Shaping a minibinder against a pyridoxamine 5'-phosphate oxidase domain

An isoleucine on a strand, offering both a greasy side chain and a backbone available for hydrogen bonding, marks this site. It belongs to the target, a pyridoxamine 5'-phosphate oxidase N-terminal domain-containing protein from unclassified Chloroflexota. The binder has 64 residues. All structures and binding verdicts here come from computation, not experiment.

Target sequence: MCGWLKSLTCVLATRNKFNHYLKRKAIMIEPIRTFLETPRVAYLSSIDLRGYPHTVPVWFAVDGDDLIFSTAKSRTRVKHVLVNSKGAVTIGGNMGDPEGYLIQGDFKIDEDPTKALRNKVITRYISGEALEQFLTRMAHEERLIIRLTPTKVIRVR

Starting binder: MTKEELEKMSSDELYKLAEERTQNGELLYQIVQVLRKKEGLTDKVFARLIKIALAVNKAAREQQ

Backbone model:
């Protein structure tokens, strides 16, 4: 793969024949990026230690080509993603909602030392005095980011 | 390293190996599966694994 990209053959193959589809440069969420701008509650599914789905409501943001979720380090879902990175999130599809999507992919955990990613998530949903109170409560929590790298987007509504 | 070699290592050796090879996320995944079989996943094991996974993922980001 890497050698292929360094050869003249790789350069020629990327020009005309492969309008951004060659070798998975496709961004899975691109067709629904506008839908994701609305701060809907997401339903995050991880695989628990017994192999069952563990599904909970969470807030999310888009970060580049990924979805991110701020969480306390102590949450059970952190343990799940360390043992099995496969998972999904469902967004939309509530009663009366014209659209809903299942986004499957791989989870990993990231640090967030400046809290920029946490704030990117939270400010989508709350603002003003409520935001200040929320951040004050979180100031003493050990937190991290769960990051979903999408591999498939399925319209479910 | 082979799965058989990992299975012969102690848990302490597995943690040390993971910390020494922070740039190899596939090795970390294999180590987690071996640790799960050897000892189960207690809260203390998880706390250490979180630190290692964060370091591995930071190293991967910095290679861009």
């Amino acid at each position: 793969m890497c050698g292929w990209l360094k050869s003249l053959t790789c350069v020629l193959a990327t020009r005309n024949k492969f309008n951004h589809y060659l070798k998975r440069k496709a961004i899975m969420i691109e067709p629904i990026r506008t839908f994701l701008e609305t701060p809907r509650v997401a339903y995050l599914s991880s695989i628990d230690l017994r192999g069952y789905p563990h599904t909970v409501p969470v807030w999310f943001a888009v970060d580049g080509d990924d979805l991110i979720f701020s969480t306390a380090k102590s949450r059970t879902r952190v343990k799940h993603v360390l043992v099995n990175s496969k998972g999904a999130v469902t967004i939309g599809g509530n009663m009366g909602d014209p659209e809903g999507y299942l986004i499957q992919g791989d989870f990993k955990i990231d640090e967030d030392p400046t809290k920029a990613l946490r704030n990117k998530v939270i400010t989508r949903y709350i603002s003003g005095e409520a935001l200040e109170q929320f951040l004050t409560r979180m100031a003493h929590e050990e937190r991290l980011i769960i990051r979903l790298t999408p591999t498939k987007v399925i319209r479910v509504r | 390293m082979t799965k058989e070699e990992l299975e012969k290592m102690s848990s302490d050796e597995l943690y040390k190996l993971a910390e020494e090879r922070t740039q190899n996320g596939e090795l970390l995944y294999q180590i987690v599966q071996v640790l799960r079989k050897k000892e189960g996943l207690t809260d203390k094991v998880f706390a250490r694994l979180i630190k290692i996974a964060l370091a591995v993922n930071k190293a991967a980001r910095e290679q861009q």

In the starting model, the binder's fourth helix spans two target patches. Its Phe46 and Ile50 lie against the helix carrying the target's Val78, Lys79, Leu82 and Val83, while its Ala53, Leu54 and Asn57 meet the strand around the target's Ile109. Each variant is made from, and compared with, the best design so far, called the working design. Replacements always refer to the binder.

1. Q: Does Y29S improve binding, or is it a liability? A: It improves predicted binding. Tyr29, in the binder's third helix, only grazes the target's Val83, whereas serine hydrogen-bonds to the backbone of the target's Ser85. A definite contact probably serves better than a bulky, little-used ring. Y29S enters the working design.

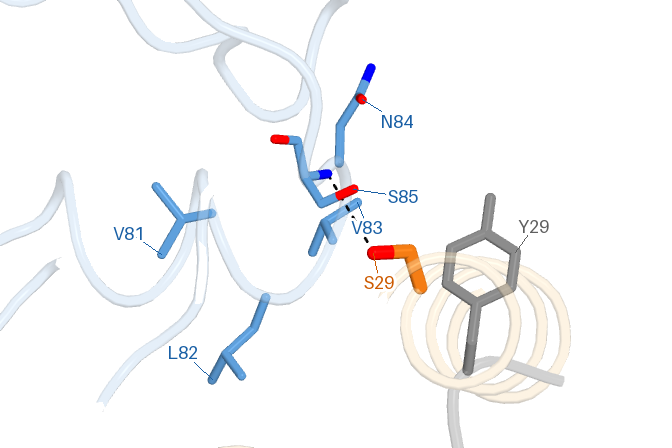
Y29S beside target residues Val81 to Ser85, with the old side chain gray, the new one orange and the target's residues blue. Throughout, dashed lines are the polar contacts of just the one model drawn; some don't hold up in repeat predictions, and the text doesn't count them.

2. Q: How does G25R+F46E affect recognition of the target? A: Predicted recognition suffers greatly, and no reliable pose emerges. The binder's loop residue Gly25 only brushes the target's Ser85, but its Phe46 rests on the target's Lys79, Leu82 and Val83. A charge on that largely greasy surface is a plausible cost, although the two replacements cannot be separated. Neither is kept.

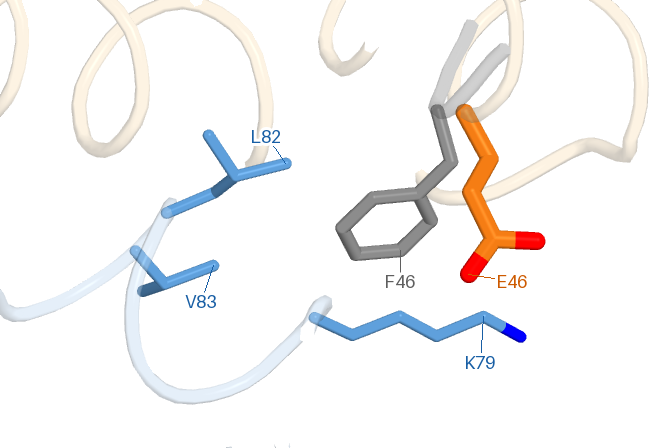
F46E near the target's Lys79, Leu82 and Val83, with the variant laid onto the earlier pose.

3. Q: Following L54F, how does the binder compare with the working design? A: It is predicted to bind worse. Like leucine, phenylalanine lies against the target's Ile109, Asp110 and Glu111, and it also reaches Leu144. However, the binder's Ala53 leaves the target's Ile109, and its Asp43 loses a salt bridge to the target's Lys79. The larger ring may disturb how the helix sits. Leu54 stays.

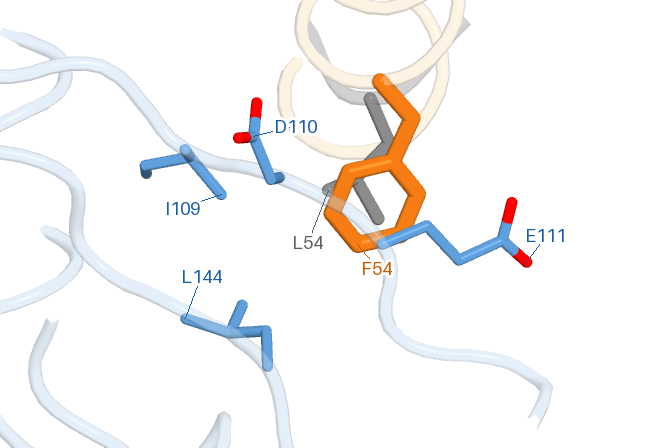
L54F with the target's Ile109, Asp110, Glu111 and Leu144.

4. Q: Is the S29K variant worse at binding than the working design? A: Yes, it is predicted to be worse. Serine's hydrogen bond to the backbone of the target's Ser85 disappears, and lysine finds no lasting partner. The long, charged side chain seems to give up a contact without supplying another, and it is dropped.

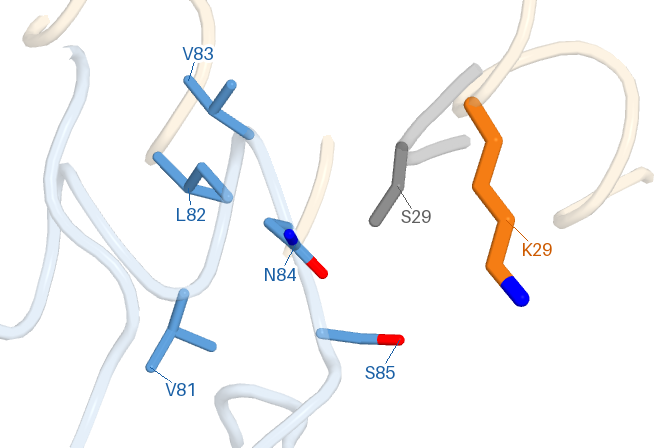
S29K beside target residues Val81 to Ser85.

5. Q: Is F46I a help to binding or a liability? A: It is a severe predicted liability, leaving no dependable pose. Isoleucine is hydrophobic too, so greasiness alone appears insufficient. Shorter and branched near the backbone, it probably cannot cover the target's Lys79, Leu82 and Val83 as the flat ring does. Phe46 remains.

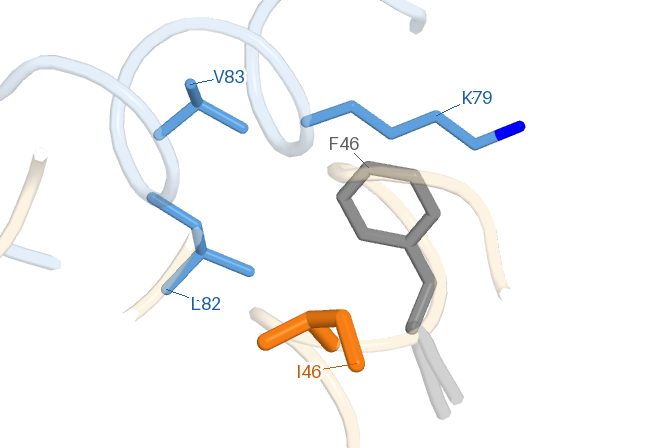
F46I near the target's Lys79, Leu82 and Val83, with the variant laid onto the earlier pose.

6. Q: What does L49Y do to recognition? A: Predicted recognition falls sharply, with no convincing placement on the target. The binder's Leu49, in the fourth helix, makes only glancing contact with the target's Leu82, which hardly explains the loss. Tyrosine may crowd the interface or upset the binder's own packing. It is set aside.

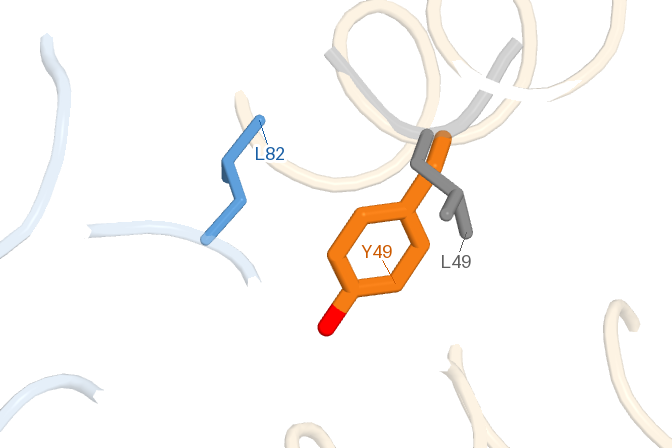
L49Y near the target's Leu82.

7. Q: After R61A, how does binding compare with the working design? A: It is predicted to be far worse, and the pose becomes uncertain. Arg61, near the end of the fourth helix, forms a salt bridge with the target's Asp110 in the working design, and with Glu111 in the starting model. Alanine has neither the reach nor the charge for this acidic pair, so an anchor is probably lost. Arg61 is retained.

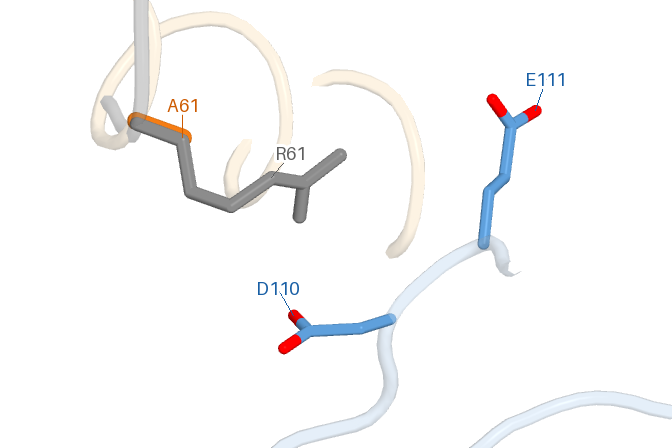
R61A near the target's Asp110 and Glu111.

8. Q: Does the L27P variant bind worse than the working design? A: No, it is predicted to bind far better. Leu27, in the loop before the third helix, has no persistent target contact, and proline only skims the target's Val83. The larger changes lie elsewhere. The binder's Leu28 gains a backbone-to-backbone hydrogen bond with that valine, and its Phe46 reaches the target's Leu49.

Meanwhile, the binder's Val32 and Gln33 release the target's Val83, and its Arg36 loses a hydrogen bond to the backbone of the target's Leu49. Proline restricts backbone rotation, so it may hold the loop in a shape suited to the new pairing. L27P joins the working design.

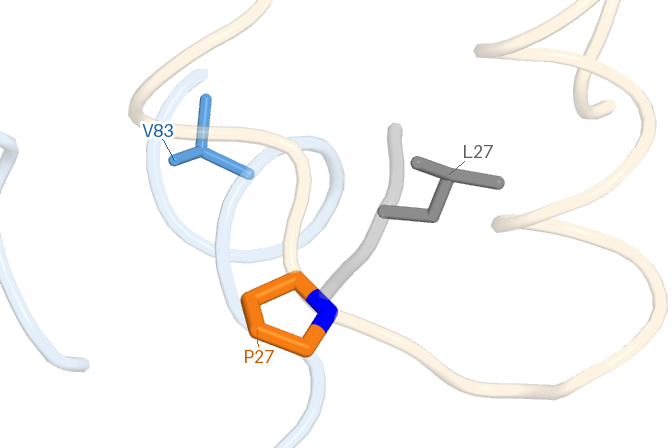
L27P near the target's Val83, with the old binder laid onto the new pose.

9. Q: Does I50L+L54Q improve binding, or hinder it? A: It is predicted to hinder it badly. Ile50 nestles among the target's Lys73, Val78, Leu82 and Ile109, and leucine trades Val78 for Leu144. Polar Gln54 merely brushes the target's Glu111 and Leu144, giving up leucine's hold on Ile109 and Asp110. The binder's Ala53 also leaves Ile109, though its Asp43 regains the salt bridge to the target's Lys79. Poorer packing on the strand is a likely cause, but neither replacement can be singled out. Both are discarded.

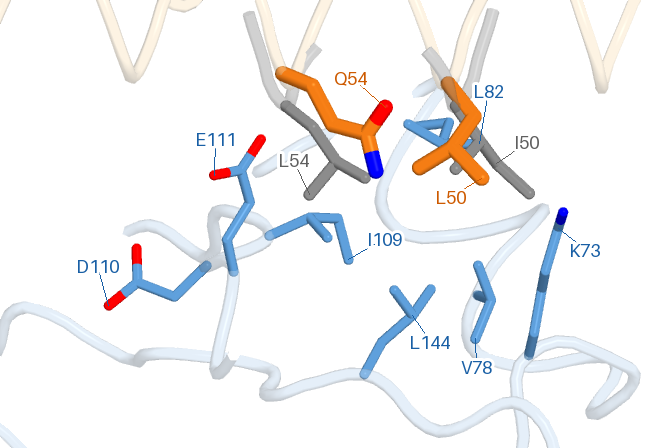
I50L+L54Q among target residues including Val78, Ile109, Glu111 and Leu144.

10. Q: How is recognition affected by L28V? A: It suffers heavily in the prediction. Valine keeps this loop position's backbone hydrogen bond to the target's Val83 and even adds side-chain packing there, so the contacts do not explain the result. Leucine's shape may matter for supporting the loop itself. Leu28 stays.

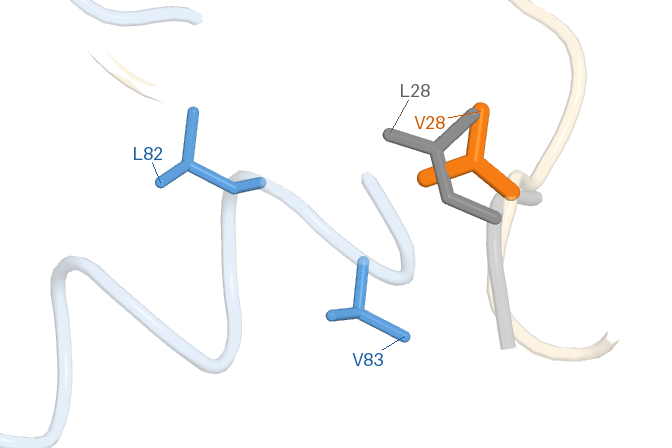
L28V beside the target's Leu82 and Val83.

11. Q: With L28A, how does the binder compare with the working design? A: It is expected to bind much worse. The backbone hydrogen bond to the target's Val83 again survives. The binder's Pro27 now packs against the target's Asn84 and its Val32 against Val83, while its Phe46 leaves the target's Leu49. As with valine, a smaller side chain may let the loop settle less favorably. Alanine is not adopted.

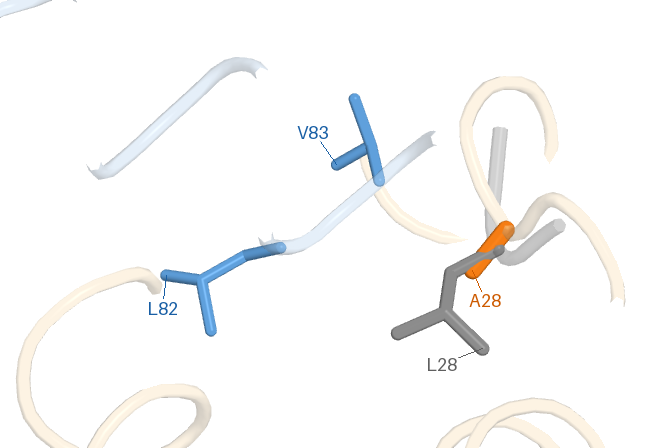
L28A beside the target's Leu82 and Val83.

12. Q: Is the F46L+I50T variant worse at binding than the working design? A: Yes, far worse by prediction. Phe46 covers the target's Leu49, Lys79 and Val83, but leucine holds only Lys79. Threonine, smaller and more polar than Ile50, loses the target's Val78 and only grazes Lys73, Leu82 and Ile109. Together they appear to hollow out the hydrophobic center of the interface, in unknown shares. Neither is carried forward.

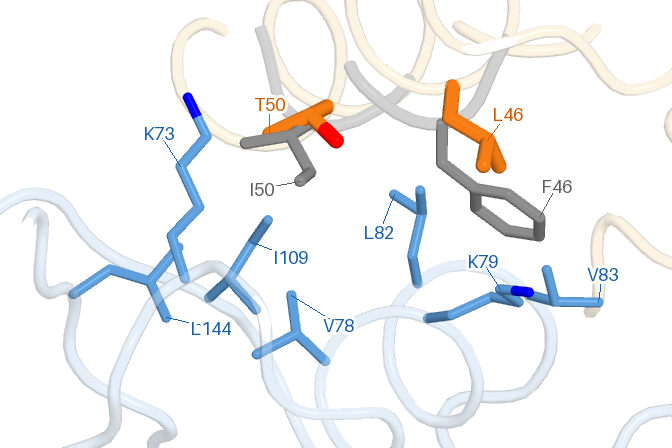
F46L+I50T among target residues including Val78, Lys79, Leu82, Val83 and Ile109.

13. Q: Is G25S+L49M an improvement or a liability? A: It is a major predicted liability, and the pose shifts. Serine loses glycine's faint touch on the target's Ser85, methionine skims the target's Gly96 instead of Leu82, and the binder's Ile50 comes off the target's Ile109. Either reduced loop freedom or altered helix packing could be responsible. The working design stands.

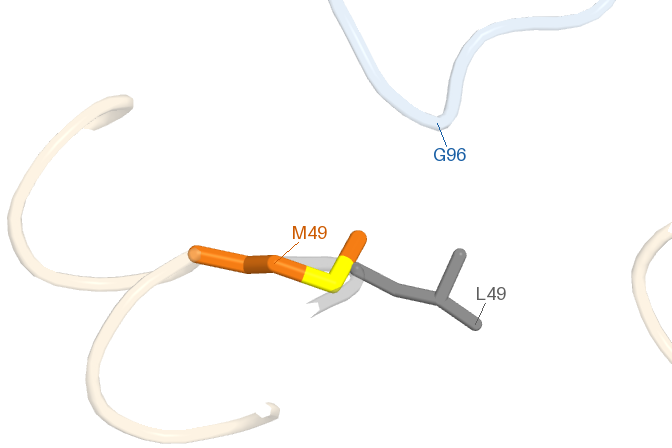
L49M near the target's Gly96, with the old binder laid onto the new pose.

14. Q: What effect does A53Y have on recognition? A: Predicted recognition drops steeply. Ala53 sits against the target's Ile109. Tyrosine keeps that contact, hydrogen-bonds to the same residue's backbone and reaches Leu82. The binder's Phe46 also gains the target's Leu82, and its Asp43 pairs with the target's Lys79. Yet the binder's Ile50 loses the target's Val78 and Ile109, and its Leu54 loses the target's Asp110. The ring seems to wedge its neighbors away, so Ala53 is kept.

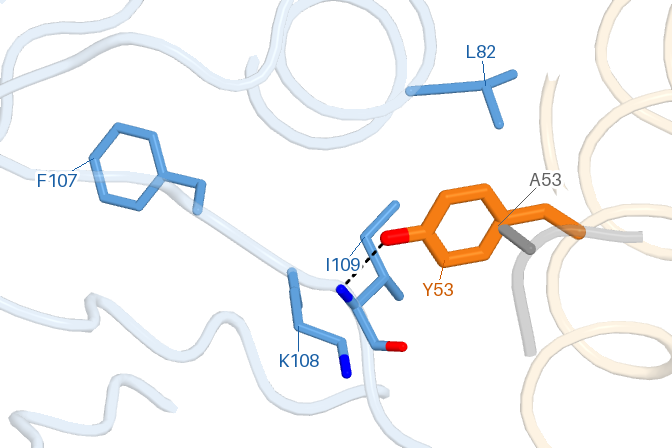
A53Y with the target's Leu82, Phe107, Lys108 and Ile109.

15. Q: Following I50F+L54V, how does binding compare with the working design? A: It is predicted to be worse. Phe50 exchanges the target's Val78 for Leu144, and the shorter Val54 keeps only the target's Glu111, losing Ile109 and Asp110. The binder's Ala53 also leaves Ile109, while its Pro27 and Val32 gain the target's Asn84 and Val83, respectively. Enlarging one side chain apparently does not offset shrinking the other. The pair is dropped.

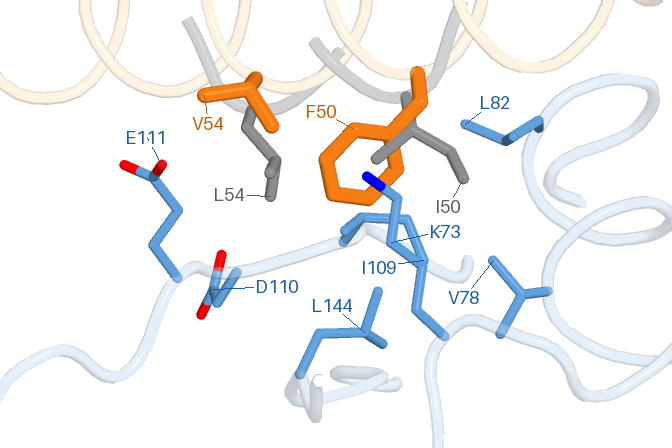
I50F+L54V among target residues including Val78, Ile109, Glu111 and Leu144.

16. Q: Is the Q30A variant a poorer binder than the working design? A: No, it is predicted to be about equivalent. Neither glutamine nor alanine at this third-helix position stays in contact with the target, and both suit a helix, which probably explains the tolerance. Gln30 remains.

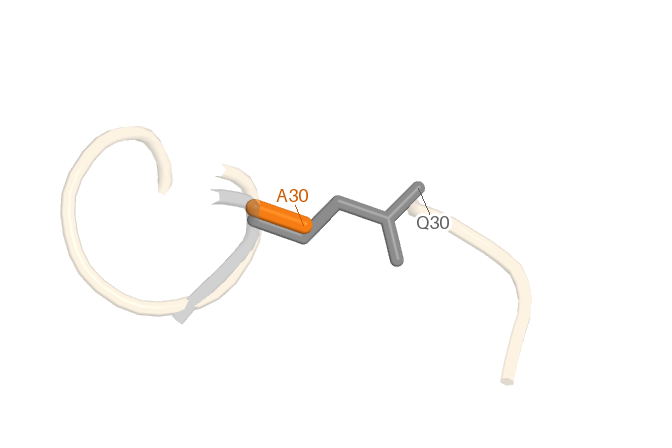
Q30A, with no target residue close enough to draw.

17. Q: Does Q63A help binding, or harm it? A: Neither; the prediction is essentially neutral. Position 63, at the tip of the fourth helix, has no regular target partner before or after, so trimming it seems to cost little. The working design is unchanged.

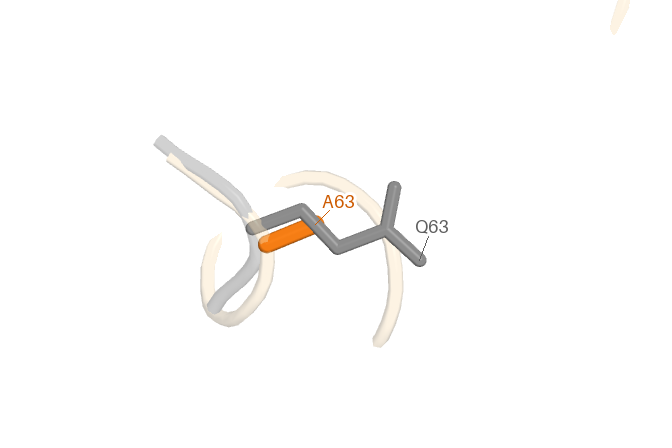
Q63A, with no target residue near enough to show.

18. Q: How does S29L+L41N affect recognition? A: Predicted recognition improves. In the working design, Ser29 now only grazes the target's Val83. Leucine packs against both that valine and the target's Leu49, a contact the binder's Phe46 gives up. Position 41, in a binder loop, has no lasting target contact as leucine or asparagine. Covering two hydrophobic residues is a plausible benefit, but L41N may contribute indirectly. Both enter the working design.

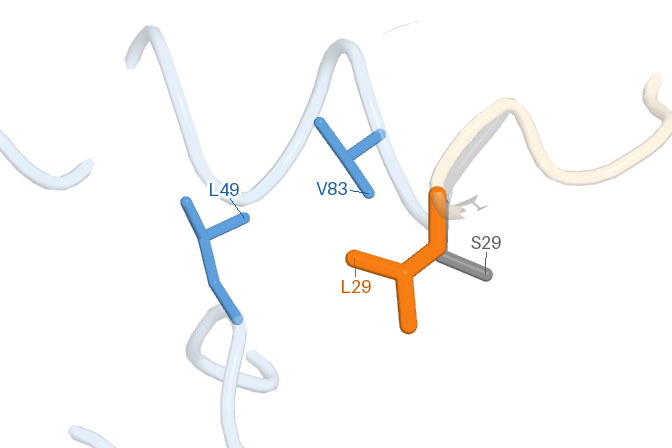
S29L with the target's Leu49 and Val83.

19. Q: After L49I, how does the binder compare with the working design? A: It is expected to bind worse. Isoleucine turns leucine's light touch on the target's Leu82 into real packing, and the binder's Val32 gains the target's Val83. These gains do not account for the decline. Branching near the backbone may suit the binder's helix less well. The binder keeps Leu49.

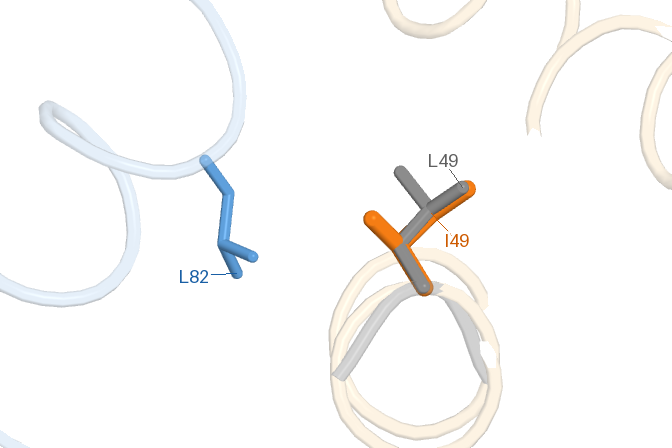
L49I near the target's Leu82.

The best design overall is variant 18, which differs from the start by L27P+Y29L+L41N. It has a confidently modelled interface and is predicted to bind far better than the starting binder.

Final binder: MTKEELEKMSSDELYKLAEERTQNGEPLLQIVQVLRKKEGNTDKVFARLIKIALAVNKAAREQQ

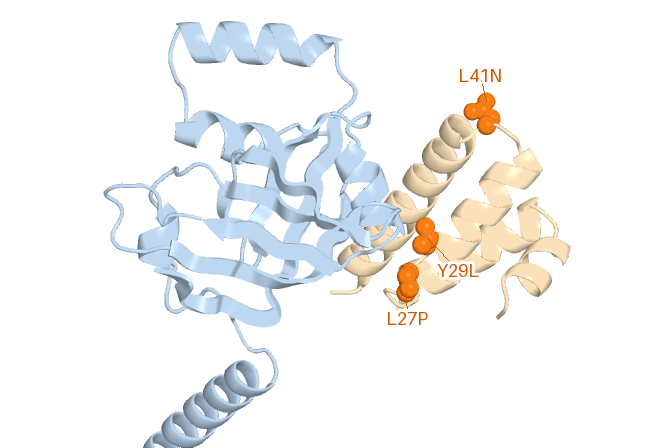
The final complex, with the target pale blue, the binder pale orange and side chains that differ from the start as orange spheres.

Around the target's Val83, the predictions favor a binder loop with Pro27 and Leu28, the latter pairing backbone to backbone with the valine. Leu29, tested only alongside Asn41, adds hydrophobic cover over Val83 and the target's Leu49. Along the binder's fourth helix, they favor an aromatic Phe46 over the target's Lys79 and Val83, and a branched, greasy Ile50 among the target's Lys73, Val78, Leu82 and Ile109. A small Ala53 and a medium-sized Leu54 fit against the target's strand, and a positive Arg61 meets its Asp110. The binder's Asn57, never varied, packs against the target's Lys108 and hydrogen-bonds to the backbone of Ile109.

The predictions argue against added bulk at binder positions 53 and 54, smaller side chains at 28 and 46, lysine at 29, removing the charge at 61, and replacing the binder's Leu49. Positions 30 and 63 tolerate alanine. Extra contacts alone are a poor guide, since the modelled target favors side chains that fit while leaving their neighbors seated.